# A minibinder against a YkgJ family cysteine cluster protein

Target, from Candidatus Bathyarchaeota archaeon: MTPKNDVMSGEPIEFRCLQCGECCRRLLIDSHLIRKGLPLFSDEHGLFPGELIRPGVGIGQPGEPDFRIISYQMTEMVCPHMEEGSCSIWQTRPVVCRSYPYMPVITQGGYVTRDVSLECTSLMMEAARRHGVFKLDERSLEGEVKALEKLSEITVEAVENLDEAWFYDLRGERWIRFERLKSLT

Starting binder, 63 residues: MTEFLEFFGFKFVDDDDLPDEVLAALEAAAEGGASSDNTIEINLNPPDKPLRGQSYTVKRKIR

Folding the sequences together gives this model.
């Protein structure tokens, strides 16, 4: 086996959710250019009060009768279901919450893969113990990977229909082209 | 730089920002080479790199 430059291999660790509530307090992407909330499937928006719900991704032309909203978003930075750091709807959490700490990744060349959130306290504690490099055993994350794959379907559909794909920007309260999301990062 | 907060739900990465070996592994995974060790390596050094946790399991290639 060829030696690798300064690679430290440790035993993979098992992910444990600490139920610390940090992700439940950080549900918005909010900058001067874009505001984006927690993504929801169409059958999930009933988990939140209706006044906290807006469209997410749409396919077609906004304002036309055949414009199809394929996802929604919850508009609050702090989740209304967070009770003292715990989720009061744990057993029925939205897919996006069940996929955490993963996020879907799409490369410009069209690969669909995944990354992890830096905001997850459990992962950051393990990183501190391991000097910033460690492995997760994904057999302990089978449910999270399945949820991530389902969550990715929204983004995949948008990319497969990019000429007709839109995202509802909460900051401007208007539909923007889905492909602009790279330039807004 | 609050990268996580900008793409909750998905993240775009430019292939030109990826090391050649990472891109080659993604290409191999897309051709049916699923990761056999069931792990994801997480590397936070340097803190601003495009992918921190990488699994060479690719769901598919679009386009």
């Amino acid at each position: 086996m060829t030696p690798k430059n300064d690679v430290m291999s440790g035993e993979p660790i098992e992910f444990r959710c600490l139920q610390c509530g940090e992700c439940c307090r950080r549900l918005l992407i909010d900058s001067h250019l874009i505001r984006k909330g927690l993504p929801l499937f169409s059958d999930e928006h009933g988990l939140f009060p209706g006044e906290l719900i807006r469209p997410g991704v749409g396919i077609g032309q906004p304002g036309e009768p055949d414009f199809r909203i394929i996802s929604y978003q919850m508009t609050e930075m702090v989740c209304p279901h967070m009770e003292e750091g715990s989720c009061s709807i744990w057993q029925t959490r939205p897919v996006v919450c069940r996929s955490y700490p993963y996020m879907p990744v799409i490369t410009q060349g069209g690969y669909v893969t995944r990354d992890v959130s830096l905001e997850c306290t459990s992962l950051m504690m393990e990183a501190a113990r391991r000097h910033g490099v460690f492995k997760l055993d994904e057999r302990s994350l089978e449910g999270e990977v399945k949820a991530l794959e389902k969550l990715s379907e929204i983004t995949v559909e948008a990319v497969e229909n990019l000429d007709e794909a839109w995202f509802y920007d909460l900051r401007g309260e208007r539909w923007i082209r889905f492909e602009r999301l790279k330039s807004l990062t | 730089m609050t990268e996580f907060l900008e793409f909750f739900g998905f993240k775009f990465v430019d292939d030109d920002d990826l090391p050649d070996e990472v891109l080659a592994a993604l290409e191999a995974a897309a051709e049916g080479g699923a990761s056999s060790d069931n792990t994801i390596e997480i590397n936070l050094n340097p803190p601003d790199k495009p992918l921190r946790g990488q699994s060479y399991t690719v769901k598919r290639k679009i386009r």

The site combined hydrophobic patches with exposed strand edges. Binder Phe8 lay against target Leu38, Val96 and Tyr100. One binder strand paired with the target backbone from Pro104 to Gln108, another with Phe134 and Leu136, and the binder's tail followed target Gly110 to Asp115. All structures and binding effects here were computed rather than measured, and may be mistaken.

## The strand edges and adjoining loops

Trial 1 introduced P50G and S55T. Binder Pro50 had grazed target Asp115, and Ser55 had hydrogen-bonded to target Arg114. The pair was predicted to weaken binding greatly. No reliable pose emerged; added flexibility from glycine or crowding from branched threonine may have disturbed the loop.

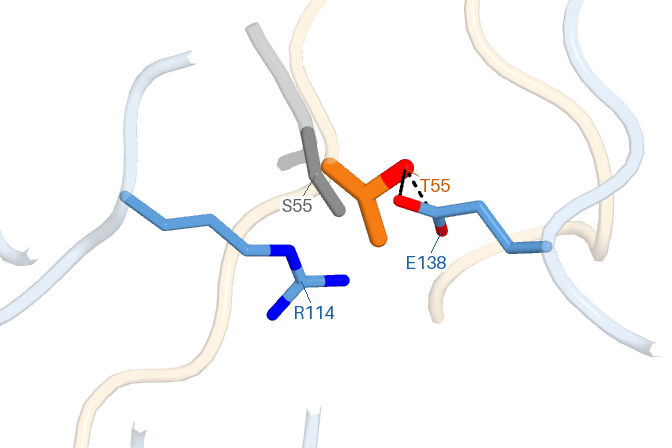
S55T near target Arg114 and Glu138, with the old side chain gray, the new one orange and target residues blue. Each close-up shows one of several predicted models, with close polar atoms joined by dashes; only those that persist from model to model count as bonds in the text.

Trial 2 returned to the starting binder with E41Y, N43I and V58M. The original residues had rested on target Lys135, Val133 and Tyr111, respectively. This variant came out far behind in the prediction. It could not be placed confidently, leaving no contacts to explain the result.

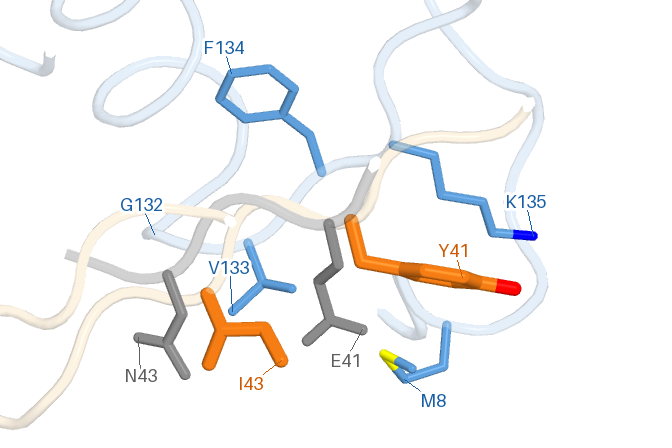
E41Y and N43I beside target Val133, Phe134 and Lys135.

Trial 3 combined D15G, E27K and V58I. Binder Asp15 had hydrogen-bonded to target Thr107 and the backbone of Gln108 and Gly109, while Glu27 and Val58 had touched target Tyr111. The predicted effect was strongly negative. The pose became uncertain, perhaps because glycine could not replace aspartate's side-chain hydrogen bonds.

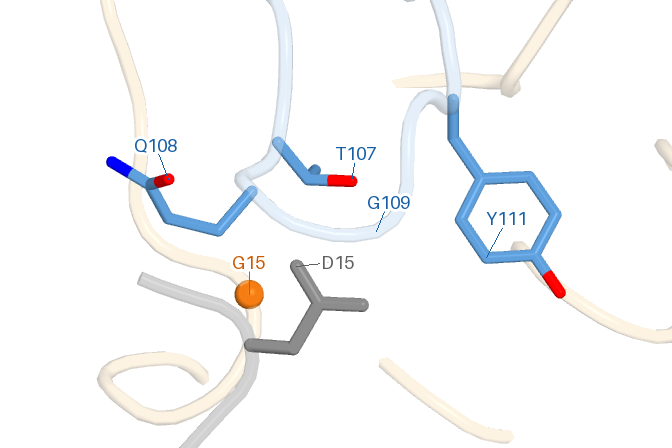
D15G, laid onto the earlier design's pose, near target Thr107, Gln108 and Gly109.

In trial 4 the mutations were R52N and K59A. Binder Arg52 had touched target Leu118 and bonded through its backbone to Asp115; Lys59 had paired with the target's Val112 backbone and lain against Glu149. The combination was predicted to strengthen binding and became the current lead. Asn52 kept arginine's contacts and added a hydrogen bond to the target's Val116 backbone, while Ala59 only skimmed Val112. A short polar side chain may have suited that exposed backbone, although neither mutation was tested alone.

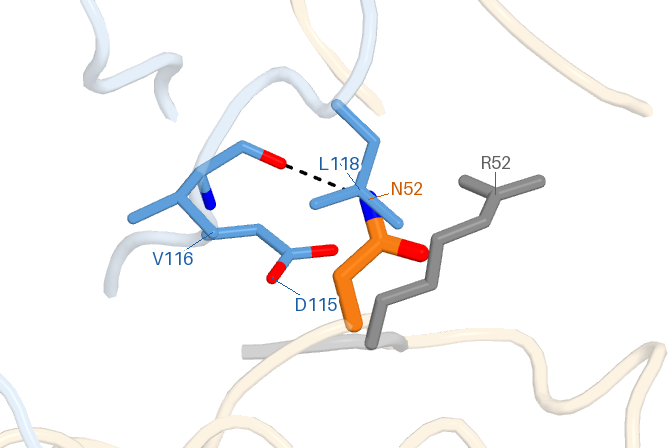
R52N beside target Asp115, Val116 and Leu118.

## The surface around target Tyr111

Trial 5 added L18F, L26A and E41N to this lead. Binder Leu18 had brushed target Thr107, Leu26 had packed against Tyr111 and Thr113, and Glu41 against Lys135. The variant came out behind in the prediction. Phe18 settled on target Thr107 and Thr113, but Ala26 and Asn41 made only glancing contacts. Alanine was probably too short to cover the tyrosine ring.

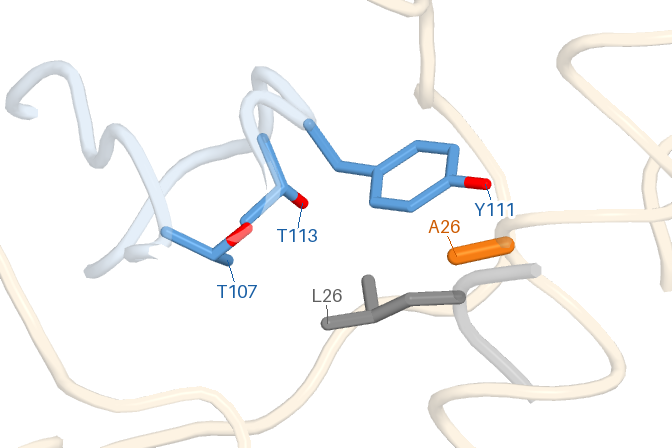
L26A opposite target Tyr111 and Thr113.

Trial 6 brought together K11T, E41K and I62V. Binder Lys11 had paired with the target strand and formed a salt bridge to Asp115, and Glu41 had met target Lys135. Ile62 had bonded to the target's Gly110 backbone and nestled against Val112, Val156 and Val159. Predicted binding weakened sharply. Without a dependable pose, the lost salt bridge, a lysine facing another lysine and reduced hydrophobic bulk all remained possible causes.

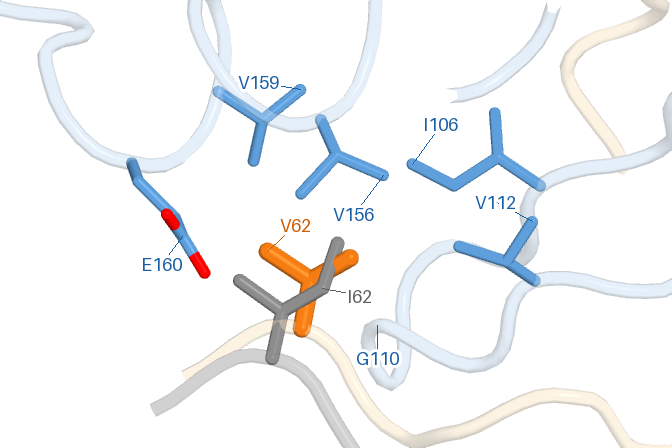
I62V among target Val112, Val156 and Val159.

E6A and L26K made up trial 7. Binder Glu6 had lightly touched target Met103, Ser117 and Leu118, and Leu26 had covered Tyr111 and Thr113. The predicted effect was negative. Ala6 packed on target Met103, while Lys26 kept Tyr111 but lost Thr113, suggesting that a slender, charged chain was a poor substitute for leucine. Contacts at binder Leu5 and Phe8 also shifted.

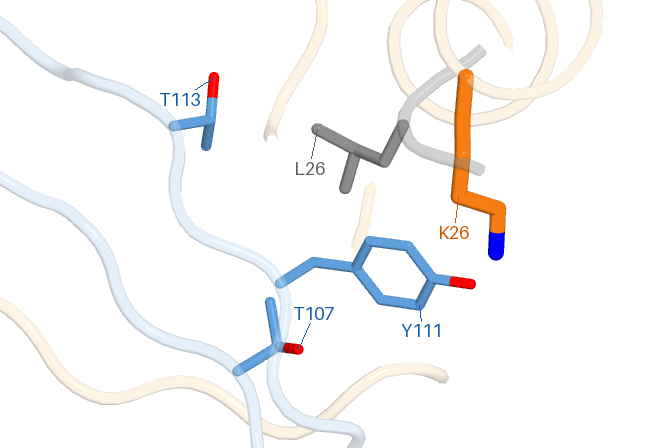
L26K beside target Tyr111 and Thr113.

## The binder's amino terminus, second strand and tail

Trial 8 tested E3K, F4D and D15H. Binder Glu3 had lacked a stable partner, Phe4 had leaned on target Thr185, and Asp15 had bonded to the target backbone at Gln108 and Gly109. The set was predicted to weaken binding. Lys3 grazed target Ile29, Asp4 hydrogen-bonded to target Ser31, and His15 scarcely reached Gln108. Histidine's failure to maintain aspartate's bonds may have mattered, as may the rearranged amino terminus.

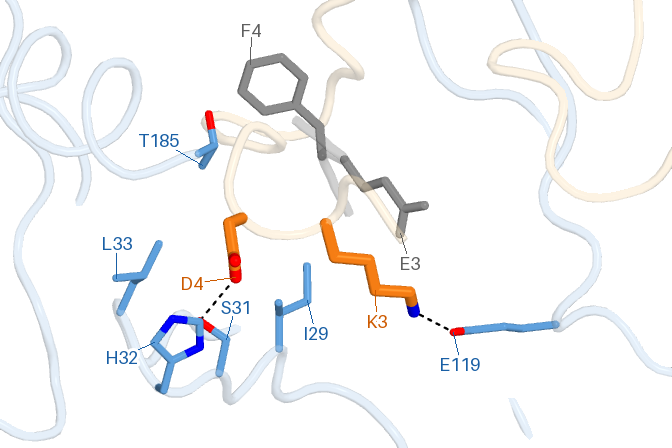
F4D and E3K near target Ile29, Ser31 and Thr185, with the old binder laid onto the new pose.

Trial 9 paired N43M with A59W. Binder Asn43 had made faint contact with target Gly132 and Val133, as had Ala59 with Val112. The design fell far behind in the prediction. No convincing complex was obtained. Position 59 had accommodated flexible lysine and small alanine, so the rigid indole may have obstructed the tail.

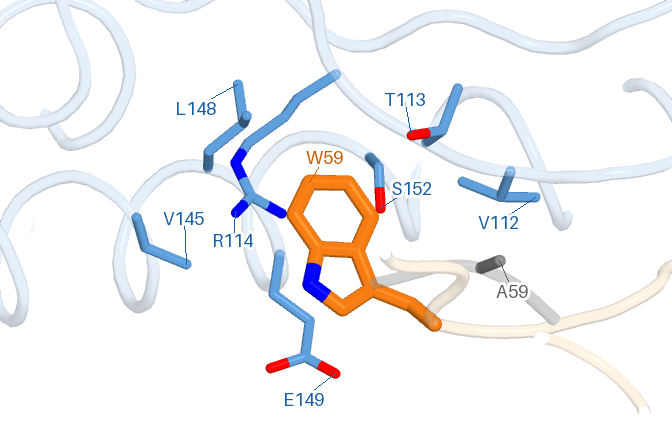
A59W near target Val112, Val145 and Glu149.

Trial 10 comprised E3R, L18V and S55R. Binder Glu3 had been free of steady contacts, Leu18 had just reached target Thr107, and Ser55 had touched Arg114 and bonded through its backbone to Thr113. The predicted effect was negative. Arg3 brushed target Glu119, Val18 lost contact, and Arg55 approached target Lys135. Repulsion between those positive charges was a plausible cause, and binder Asn52 also lost its bonds to target Asp115 and Val116.

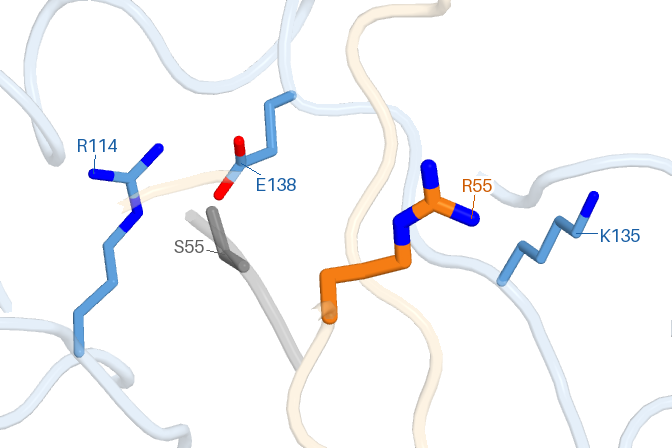
S55R among target Arg114, Lys135 and Glu138.

Trial 11 made the mutations L18Y, I40V and N45Q. Binder Leu18 had skirted target Thr107, Ile40 had paired with Leu136 and packed on Glu138, and Asn45 had bonded to the target's His131 backbone. Together they were predicted to weaken binding. Tyr18 lay against target Thr107 and Val40 retained isoleucine's partners, but Gln45 lost the hydrogen bond, perhaps because its longer chain misplaced the amide. Binder Asn52 again lost its bond to Asp115.

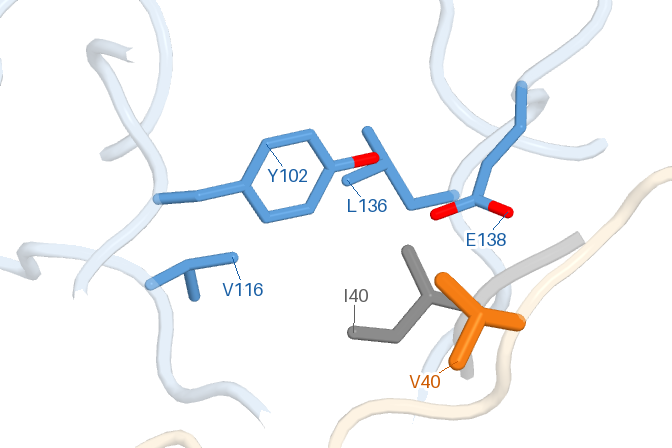
I40V beside target Val116, Leu136 and Glu138.

Trial 12 involved V58H and R60K. In the current lead, binder Val58 had rested on target Arg114, while Arg60 had paired with Val112 and packed against it and Val156. Predicted binding was essentially unchanged, and the lead stood. His58 hydrogen-bonded to target Arg114; Lys60 kept the backbone pairing but lost the packing. The effects may have cancelled, or both may have been small.

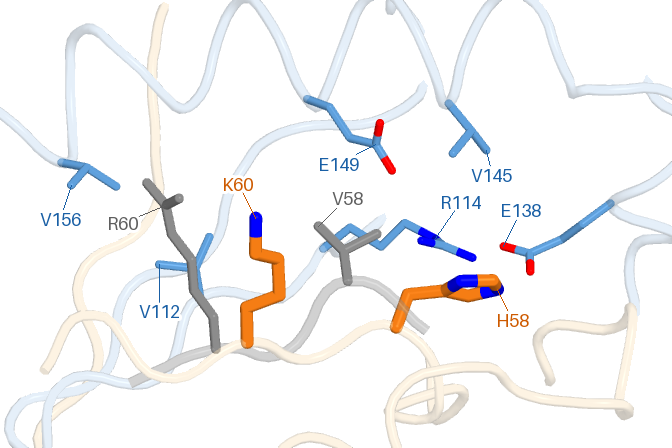
V58H and R60K near target Val112, Arg114 and Val156.

Trial 13 combined F4Y, L26G and S55A. Binder Phe4 had contacted target Thr185, Leu26 had spanned Tyr111 and Thr113, and Ser55 had engaged Thr113 and Arg114. The variant came out behind in the prediction. Tyr4 found no lasting partner, Gly26 hardly touched Tyr111, and Ala55 retained only Arg114. Every replacement of Leu26 had lost target Thr113, which suggested a role for that packing, though other mutations always came along.

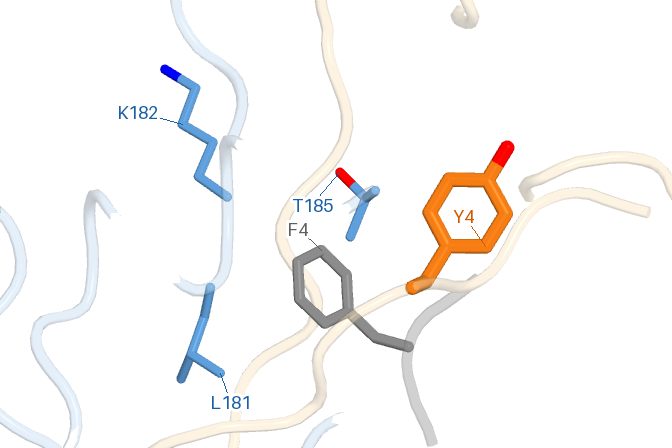
F4Y near target Leu181, Lys182 and Thr185.

## Target Arg114 and the rims of the site

Trial 14 introduced N38G, G53S and V58S. Binder Asn38 had paired with the target's Glu138 backbone and touched Arg139, Gly53 had made a backbone bond to Asp115, and Val58 had packed on Arg114. The predicted effect was strongly positive, and this became the current lead. Gly38 and Ser53 preserved the backbone bonds, while Ser58 hydrogen-bonded to target Arg114 and, through its backbone, to Thr113. A small hydroxyl side chain may have let the tail lie closer to the strand. Histidine had also bonded to Arg114 without a net gain, however, and the credit could not be divided among these mutations.

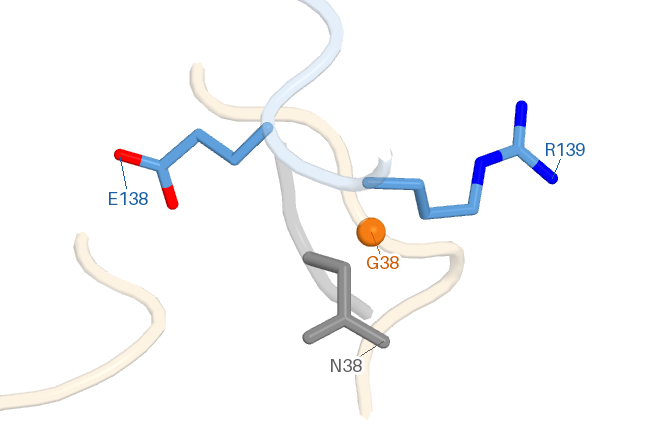
N38G beside target Glu138 and Arg139.

Trial 15 applied E6S, Y56F and K61R to the new lead. Binder Glu6 had packed on target Met103, Tyr56 on Thr113, and Lys61 on Gly110 and Tyr111. The variant came out about level in the prediction and was not kept. Ser6 and Phe56 held the same partners, and Arg61 hydrogen-bonded to target Tyr111 and the Gly109 backbone. Those bonds may have done little more than replace bonds to water.

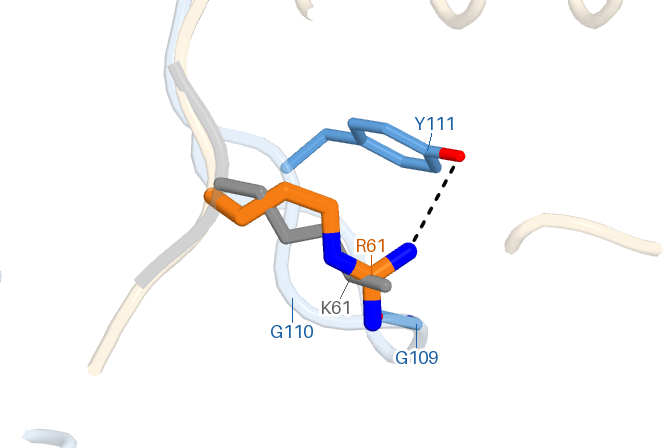
K61R near target Gly109, Gly110 and Tyr111.

Trial 16 paired F10M with Y56F. Binder Phe10 had touched target Pro104, Thr155, Phe178 and Leu181, and Tyr56 had rested on Thr113. The predicted effect was neutral, leaving the lead in place. Phe56 kept its contact, while Met10 retained only Pro104 and Thr155. Binder Phe12 picked up target Thr155 and Phe178, possibly compensating.

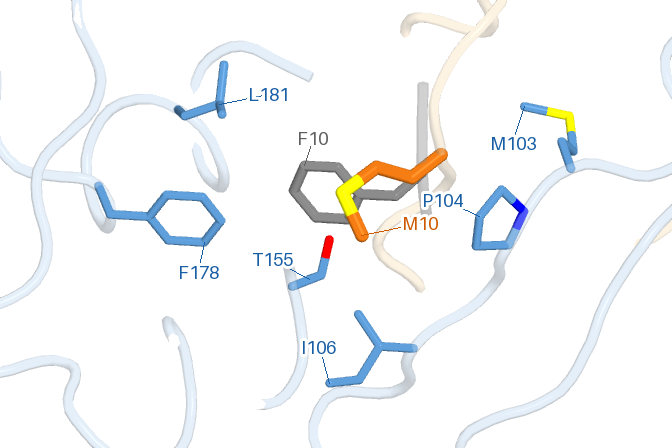
F10M among target Pro104, Thr155, Phe178 and Leu181.

## The whole interface

The best design came from trial 14 and carried N38G, R52N, G53S, V58S and K59A. It had a confidently modelled interface and was predicted to bind far better than the starting binder.

Final binder: MTEFLEFFGFKFVDDDDLPDEVLAALEAAAEGGASSDGTIEINLNPPDKPLNSQSYTSARKIR

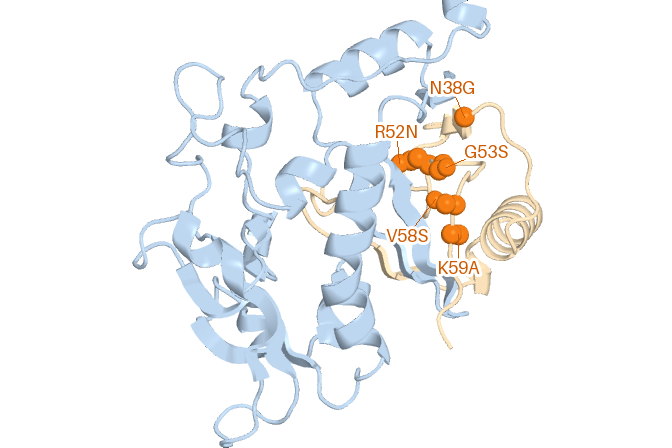
The final complex, with the target pale blue, the binder pale orange and side chains that differ from the start as orange spheres.

The predictions favored a binder that followed the target's strand edges, pairing backbones at binder positions 11, 13, 40, 42, 60 and 62. Hydrophobic side chains supported that frame: Phe8 against target Val96 and Tyr100, Phe12 against Ile106, Leu26 against Tyr111 and Thr113, and Ile62 against Val112 and Val156. The best design also kept binder Lys11 opposite target Asp115, and the short polar Asp15 and Asn45 bonded to target loops.

Along target Val112 to Val116, the predictions favored compact, mostly polar residues: binder Asn52, Ser53, Ser55, Ser58 and Ala59, with Gly38 by target Glu138. They tolerated methionine at binder position 10 and phenylalanine at 56. Since mutations always came in groups, the cautions were tentative: avoid a bulky ring at 59, positive charge near target Lys135, loss of leucine's packing at 26, and replacements that give up the hydrogen bonds at 15 or 45.